Designing a minibinder for an AraC/XylS-type helix-turn-helix domain

The surface this binder covers is a set of helices and short loops, where nonpolar side chains lie among polar and positively charged ones. It belongs to an HTH AraC/XylS-type domain-containing protein from Alphaproteobacteria.

Target sequence: MRRVLAYIEEHLADDIAVADLANVACLSIFHFTRAFAATMGVPPHRYVSQRRLENAKAMIAAGRASLSEIALDCQFSSQSSFTRAFRRAVGMTPAEYRETLR

Starting binder, 63 residues: MSEAFRRLLRRSLRIHREEGVSAAEAARRAARSEDDQDELEDEFGALFDDDALEEMLEEFARQ

The predicted pose of the binder on its target:
């Protein structure tokens, strides 16, 4: 699992396919997703999203990009999916978080 | 693997086999709510590789 985590950290700014992670682990995709969840406590792409959301917090604090631009930069499929993931990880929406910084 | 995700895989497999659509299309049809879409995204991310999803469904069927 250490090689998988290192791969994720090195590619946070790039697309990360679950097949690539499974290959790094030398497992089928089915076995990889089960092993990852058993070890890490979360699904593989939820973990990736949590790592990307730390970057999103910094971008919100900088105040230079819209929430939709930040969602795309962090590789979310939409602003809606970004908002849901951010709320799960941070405990408030990105808009609410931005208000706490004013 | 969550129970919700197992249900999504079972529905996806049924649709894939019975309707003859691609694995990715079957998963899209099986996902009926935003919660279902979140489950798929949490496992595979925003980009579904059709071959990867087919491999997942075939392996799931063997379990």
């Amino acid at each position: 699992m250490r090689r998988v985590l290192a791969y994720i950290e090195e590619h946070l700014a790039d697309d990360i396919a679950v097949a690539d992670l499974a290959n790094v682990a030398c497992l089928s995709i089915f076995h990889f997703t089960r092993a990852f969840a058993a070890t890490m406590g979360v699904p593989p792409h939820r973990y990736v999203s949590q790592r990307r959301l730390e970057n999103a917090k910094a971008m919100i604090a900088a105040g230079r990009a819209s929430l939709s631009e930040i969602a795309l930069d962090c590789q979310f499929s939409s602003q809606s999916s970004f908002t849901r993931a951010f709320r799960r990880a941070v405990g408030m929406t990105p808009a609410e978080y931005r208000e706490t910084l004013r | 693997m969550s129970e919700a995700f197992r249900r999504l895989l079972r529905r996806s497999l049924r649709i894939h086999r019975e309707e003859g659509v691609s694995a990715a299309e079957a998963a899209r049809r099986a996902a009926r709510s935003e919660d279902d879409q979140d489950e798929l995204e949490d496992e595979f991310g925003a980009l579904f590789d059709d071959d990867a999803l087919e491999e997942m469904l075939e392996e799931f069927a063997r379990q």

All structures and binding effects here are model predictions, and experiments might show something different. Each trial makes one or more swaps in the baseline, the best binder so far, and is compared with it.

Trial 1. What does E43Y, in the binder's third helix, do?

Result: The modelled interface improves greatly. The starting binder has no reliable placement on the target, but with Y43 it settles, laying the ring against target T33, P43 and P44. Prolines offer nonpolar faces that probably suit an aromatic ring much better than a charged glutamate. E43Y enters the baseline.

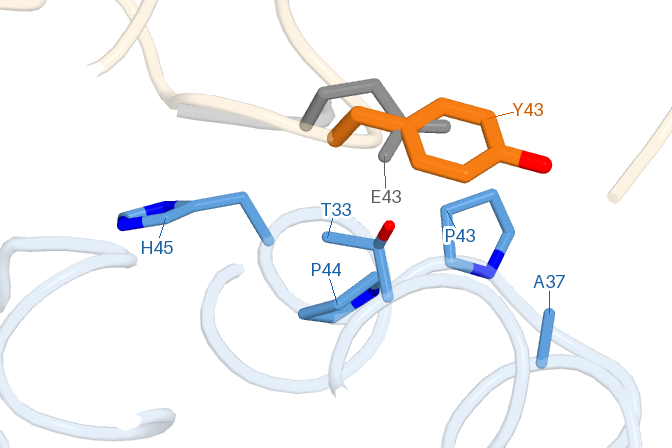
E43Y near target T33, P43 and P44, with the old side chain in gray, the new one in orange and target residues in blue. These views use one predicted model apiece and draw its polar contacts as dashes; only those that persist from model to model count as bonds in the text.

Trial 2. How does the binder fare with E19D/Y43F, in its first and third helices?

Result: It underperforms in silico. Neither residue at position 19 makes a lasting target contact, and F43 meets the same three residues as the tyrosine. Binder D38 stops resting against target R88. The missing hydroxyl or a change in the first helix could be responsible, and the pair cannot separate them. Both swaps are dropped.

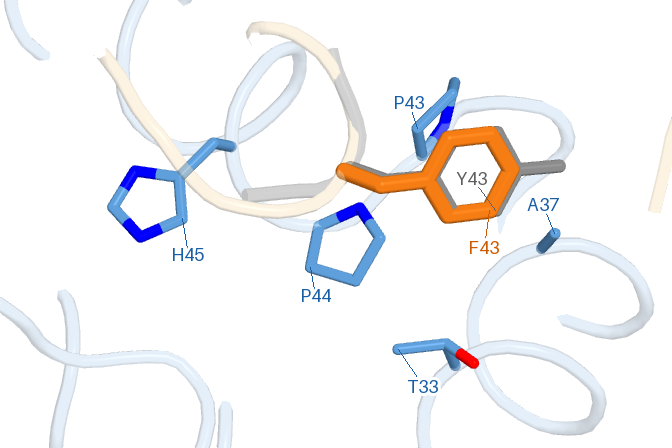
Y43F with target T33, A37, P43, P44 and H45.

Trial 3. What follows from F60S, in the fourth helix?

Result: Predicted affinity decreases sharply. Serine still touches target F30, as the phenylalanine does, but its small polar side chain presumably covers much less of that ring. Keeping a contact need not preserve its value. F60 stays.

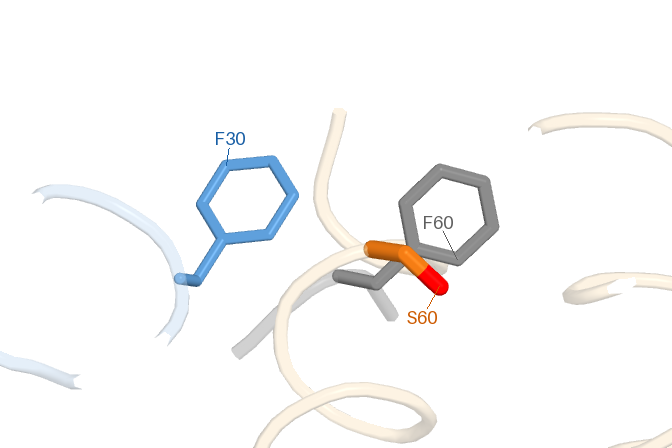
F60S beside target F30.

Trial 4. What about D38W/A46E, in the third helix and the loop after it?

Result: The pair comes out ahead in the prediction. D38 forms salt bridges with target R84 and R88, whereas W38 lies against both and against A85, a reminder that arginine can pair with a ring as well as a charge. Where A46 has no steady partner, E46 hydrogen-bonds to target S77, including its backbone, and S81. Binder E41 also gains a salt bridge to target R84, and binder R6 no longer sits near the like-charged target R34. Either swap could account for the gain, and both are kept.

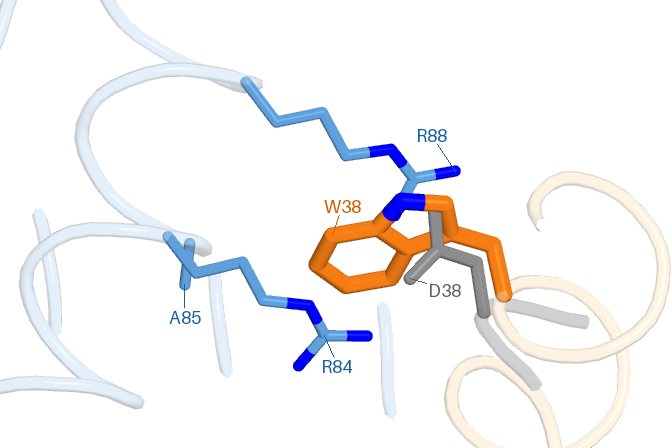
D38W with target R84, A85 and R88.

Trial 5. How does D42E, one extra methylene in the third helix, compare?

Result: It falls far behind in the prediction. Both acids touch target P43 and R46, make backbone-to-backbone hydrogen bonds with H45 and R46, and form a salt bridge with R46. Glutamate, however, loses the bridge to target R88, and binder E46 loses its bond to the backbone of target S77. The longer side chain seems to fit this closely linked site less well, despite its unchanged charge. D42 stays.

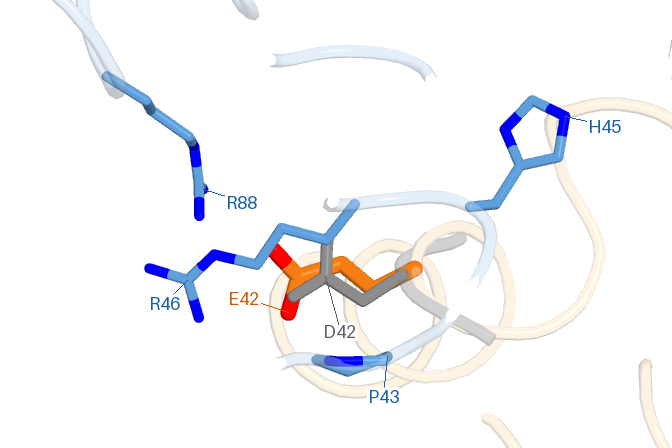
D42E among target P43, H45, R46 and R88.

Trial 6. What happens with E46W in the loop?

Result: The modelled interface deteriorates. Tryptophan finds no lasting partner, so the hydrogen bonds to target S77 and S81 disappear. Binder E41 trades its bridge to target R84 for a backbone hydrogen bond to H45, and binder E55 loses a bond to the backbone of target I29. The serines appear to favor a hydrogen-bond acceptor over a bulky ring. E46 is retained.

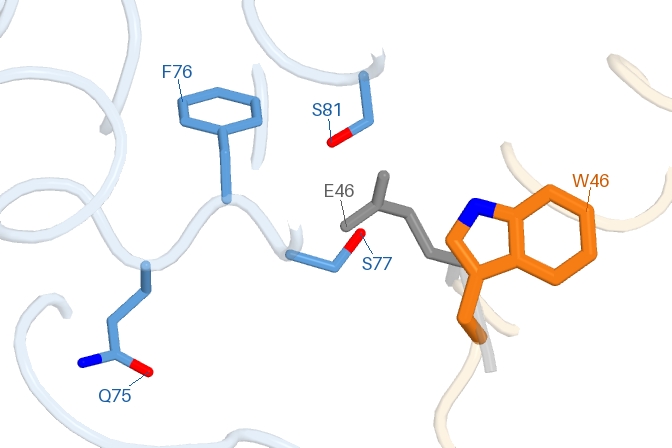
E46W near target Q75, F76, S77 and S81.

Trial 7. What if neighboring acids exchange lengths, as in E41D/D42E?

Result: This variant underperforms badly in silico, and the binder shifts on the target. D41 has a backbone hydrogen bond to target H45 in place of the bridge to R84. E42 keeps the bridge to target R46 but not R88. Binder L47 gains contacts with target I16, V18 and P44, while binder M1, Y43 and F44 lose target F30, P44 and V18, respectively. The new contacts apparently do not repay the losses, and the baseline stands.

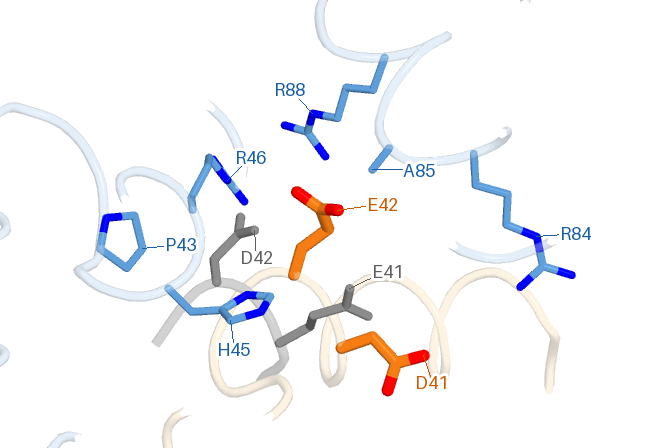
E41D/D42E with target P43, H45, R46, R84, A85 and R88.

Trial 8. Does M56V, in the fourth helix, make a difference?

Result: Predicted affinity is about the same. Methionine reaches target I29, F30 and T33, and the shorter valine only the first two. Nonpolar contact with I29 and F30 may be all this position needs. With nothing gained, M56 remains.

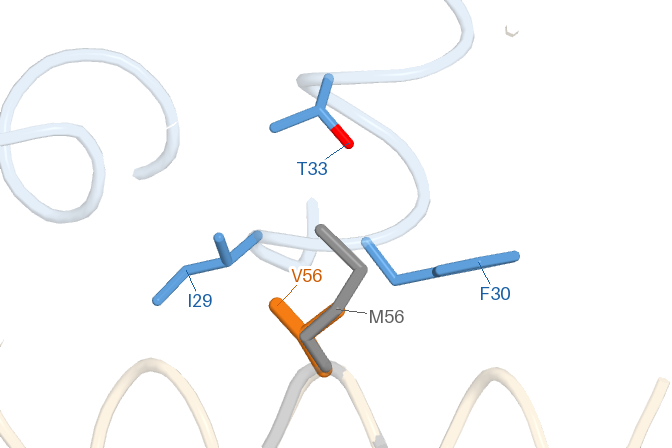
M56V beside target I29, F30 and T33.

Trial 9. How does M1G/E46D, at the N-terminus and in the loop, perform?

Result: It comes out behind in the prediction. M1 rests on target F30 and R34, and glycine has no side chain to do so. D46 still bonds to target S77 and S81, though not to the S77 backbone. Binder R6 again approaches target R34, and binder E55 loses its bond to the backbone of target I29. Lost packing and shorter reach are both plausible costs, and neither swap is kept.

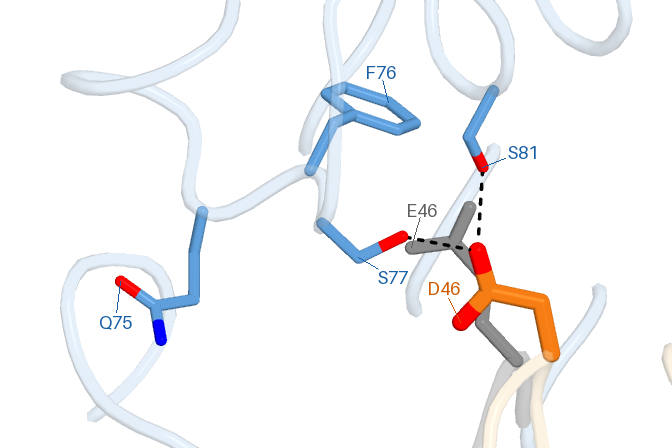
E46D near target Q75, F76, S77 and S81.

Trial 10. What comes of L53F/E54R, in the fourth helix?

Result: Predicted affinity increases. Neither position holds a steady target contact before or after, and the only addition is binder F44 meeting target I29. The contacts do not really explain the gain, though an effect on the binder's own fold is possible. Both swaps join the baseline.

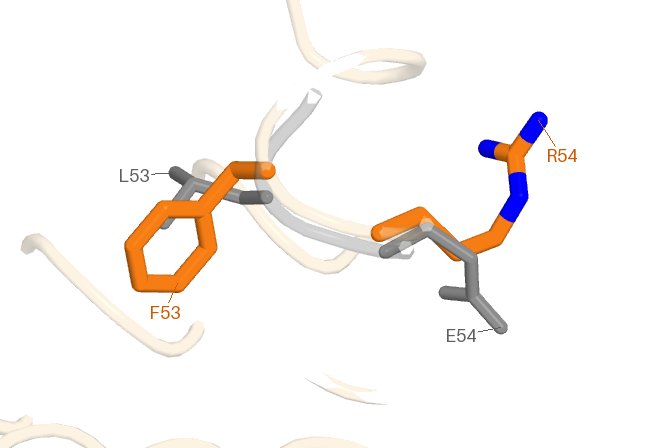
L53F/E54R, with no target residue close enough to be drawn.

Trial 11. Where does F44M, in the third helix, lead?

Result: The variant outperforms the baseline in silico. F44 sits against target V18 and I29, while M44 only grazes V18 and H45. Binder E59 gains contact with target H31, and binder E55 loses contact with target I29. A flexible side chain may let the rest of the binder seat better, although the contacts leave the cause uncertain. F44M is carried forward.

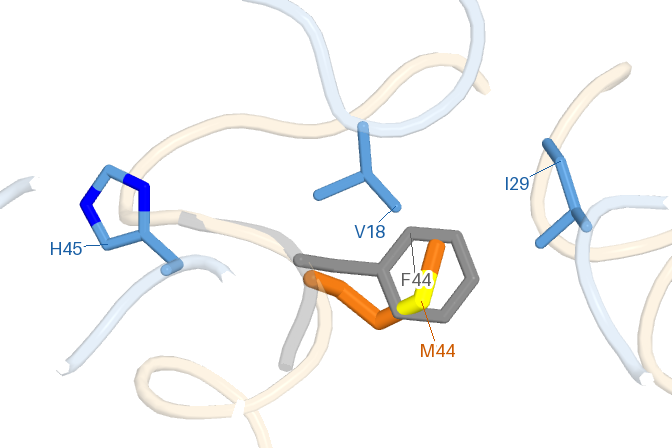
F44M with target V18, I29 and H45.

Trial 12. What is the effect of M1I/W38N?

Result: The modelled interface deteriorates markedly. I1 keeps target R34 but exchanges F30 for T33. N38 touches only target R88, giving up the tryptophan's coverage of R84 and A85, while binder E55 regains target I29. Losing the broad ring is a likely cost, but the N-terminal swap may contribute too. Both are discarded.

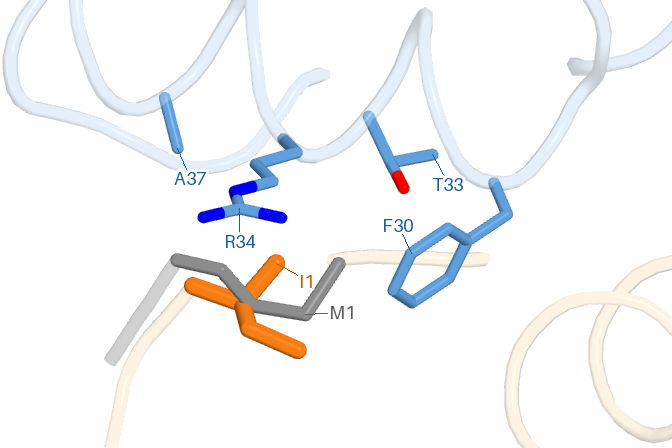
M1I near target F30, T33, R34 and A37.

Trial 13. How does the current baseline respond to Y43S?

Result: Predicted affinity decreases steeply, and the binder no longer finds a dependable position. Y43 lies against target P43 and P44 in the baseline, and serine retains a hydroxyl without the ring. Since glutamate here also leaves the binder unplaced, while phenylalanine keeps the proline contacts, the ring looks like an anchor. Y43 stays.

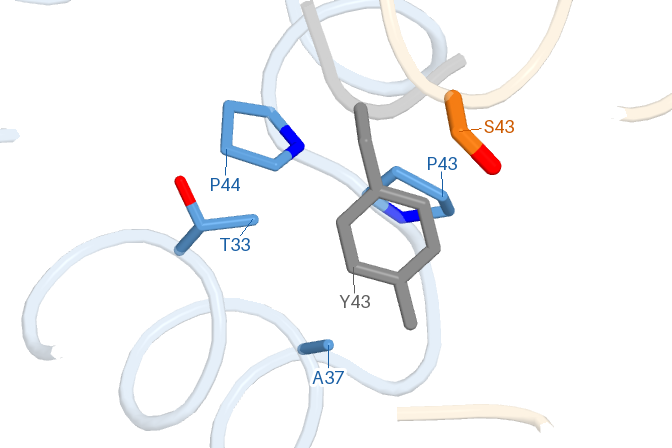
Y43S with target T33, A37, P43 and P44.

Trial 14. What do the adjacent loop swaps G45K/E46M bring?

Result: They come out far behind in the prediction, with no trustworthy placement. In the baseline, G45 just brushes target H45, and E46 bonds to target S77 and S81. Lysine may crowd the site or restrict a turn that glycine allows, and methionine cannot replace the carboxylate's bonds. Their shares of the loss are unknown, and neither is adopted.

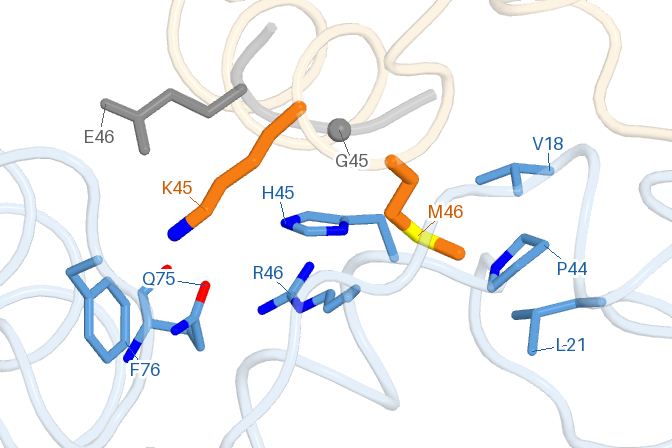
G45K/E46M laid onto the earlier design's pose, near target V18, P44, H45, R46 and F76.

Trial 15. How does D42E/E46I turn out?

Result: It underperforms in silico by a wide margin. This time E42 retains all the aspartate's contacts, including the bridge to target R88, so losing that bridge cannot explain every setback with glutamate. I46 merely touches target S77, without the serine hydrogen bonds. Binder Y43 loses target P44, while binder M44 settles against target V18. Lost polar bonds and a displaced ring may both matter. The baseline is unchanged.

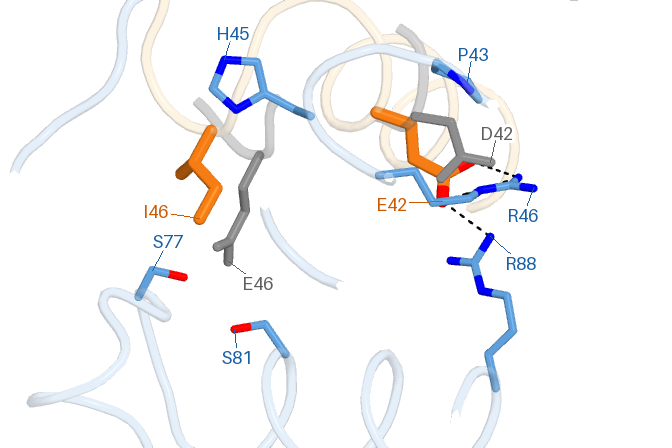
D42E/E46I with target P43, H45, R46, S77, S81 and R88.

Trial 16. What results from L9A/D42P, in the first and third helices?

Result: The modelled interface deteriorates severely, leaving the binder's position uncertain. L9 makes only glancing contact with target F30, though it could support the fold. Proline removes both the charge that D42 offers target R46 and R88 and a backbone NH able to donate a hydrogen bond. That makes D42P the likelier cause, without isolating it. Both swaps are set aside.

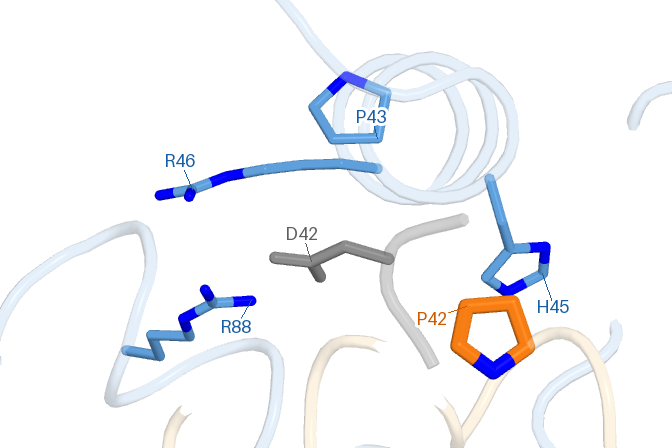
D42P laid onto the earlier design's pose, among target P43, H45, R46 and R88.

Trial 17. What does G45I/E59Y, in the loop and fourth helix, do?

Result: Predicted affinity decreases greatly, and no reliable pose emerges. Isoleucine puts a branched side chain where G45 skims target H45. Tyrosine replaces E59, which lies against target F30 and H31 and hydrogen-bonds to H31. Both variants that replace G45 lose their placement, suggesting a need for glycine, but each carries a second swap. Neither swap is kept.

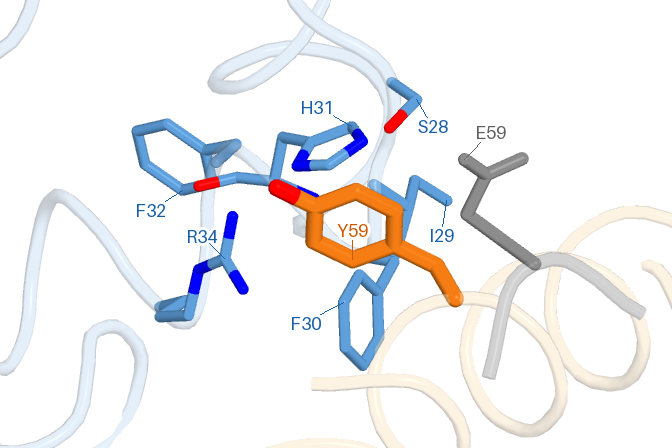
E59Y laid onto the earlier design's pose, near target S28, I29, F30, H31 and R34.

The best design is the baseline from trial 11, carrying D38W/E43Y/F44M/A46E/L53F/E54R. It far outperforms the starting binder in silico and has a confidently predicted interface.

Final binder: MSEAFRRLLRRSLRIHREEGVSAAEAARRAARSEDDQWELEDYMGELFDDDAFREMLEEFARQ

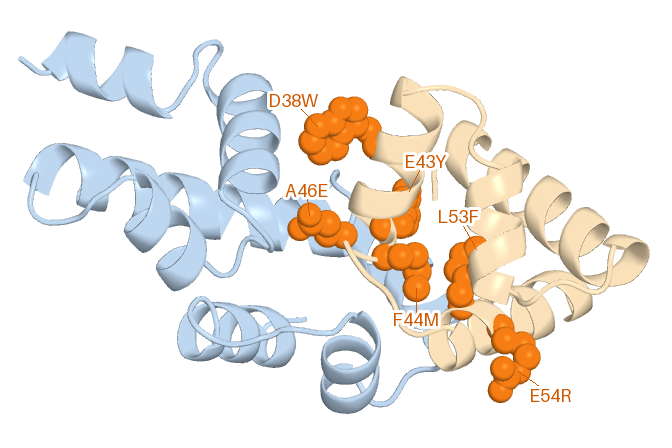
The whole final complex, with the target in pale blue, the binder in pale orange and side chains that differ from the start as orange spheres.

For this target, the predictions favor an aromatic ring at binder position 43, against target P43 and P44, beside a short acid at 42 that reaches target R46 and R88 and bonds backbone to backbone with H45 and R46. They also favor glutamate at binder 46 for target S77 and S81. With less direct evidence, they support tryptophan at 38 across target R84, A85 and R88, and glutamate at 41 for target R84.

Around target F30, the favored binder offers nonpolar surface: a large ring at 60, methionine or valine at 56 and, less certainly, methionine at 1. Binder Q63 also touches that ring, and binder E59 links it to target H31. Methionine is preferred to phenylalanine at binder 44, and the F53/R54 pair helps in the model without steady target contact.

The predictions argue against serine at binder 43 or 60, a longer acid at 42 and hydrophobic replacements at 46. Proline at 42 and bulky residues at 45 also look risky, though they are tested only alongside other swaps.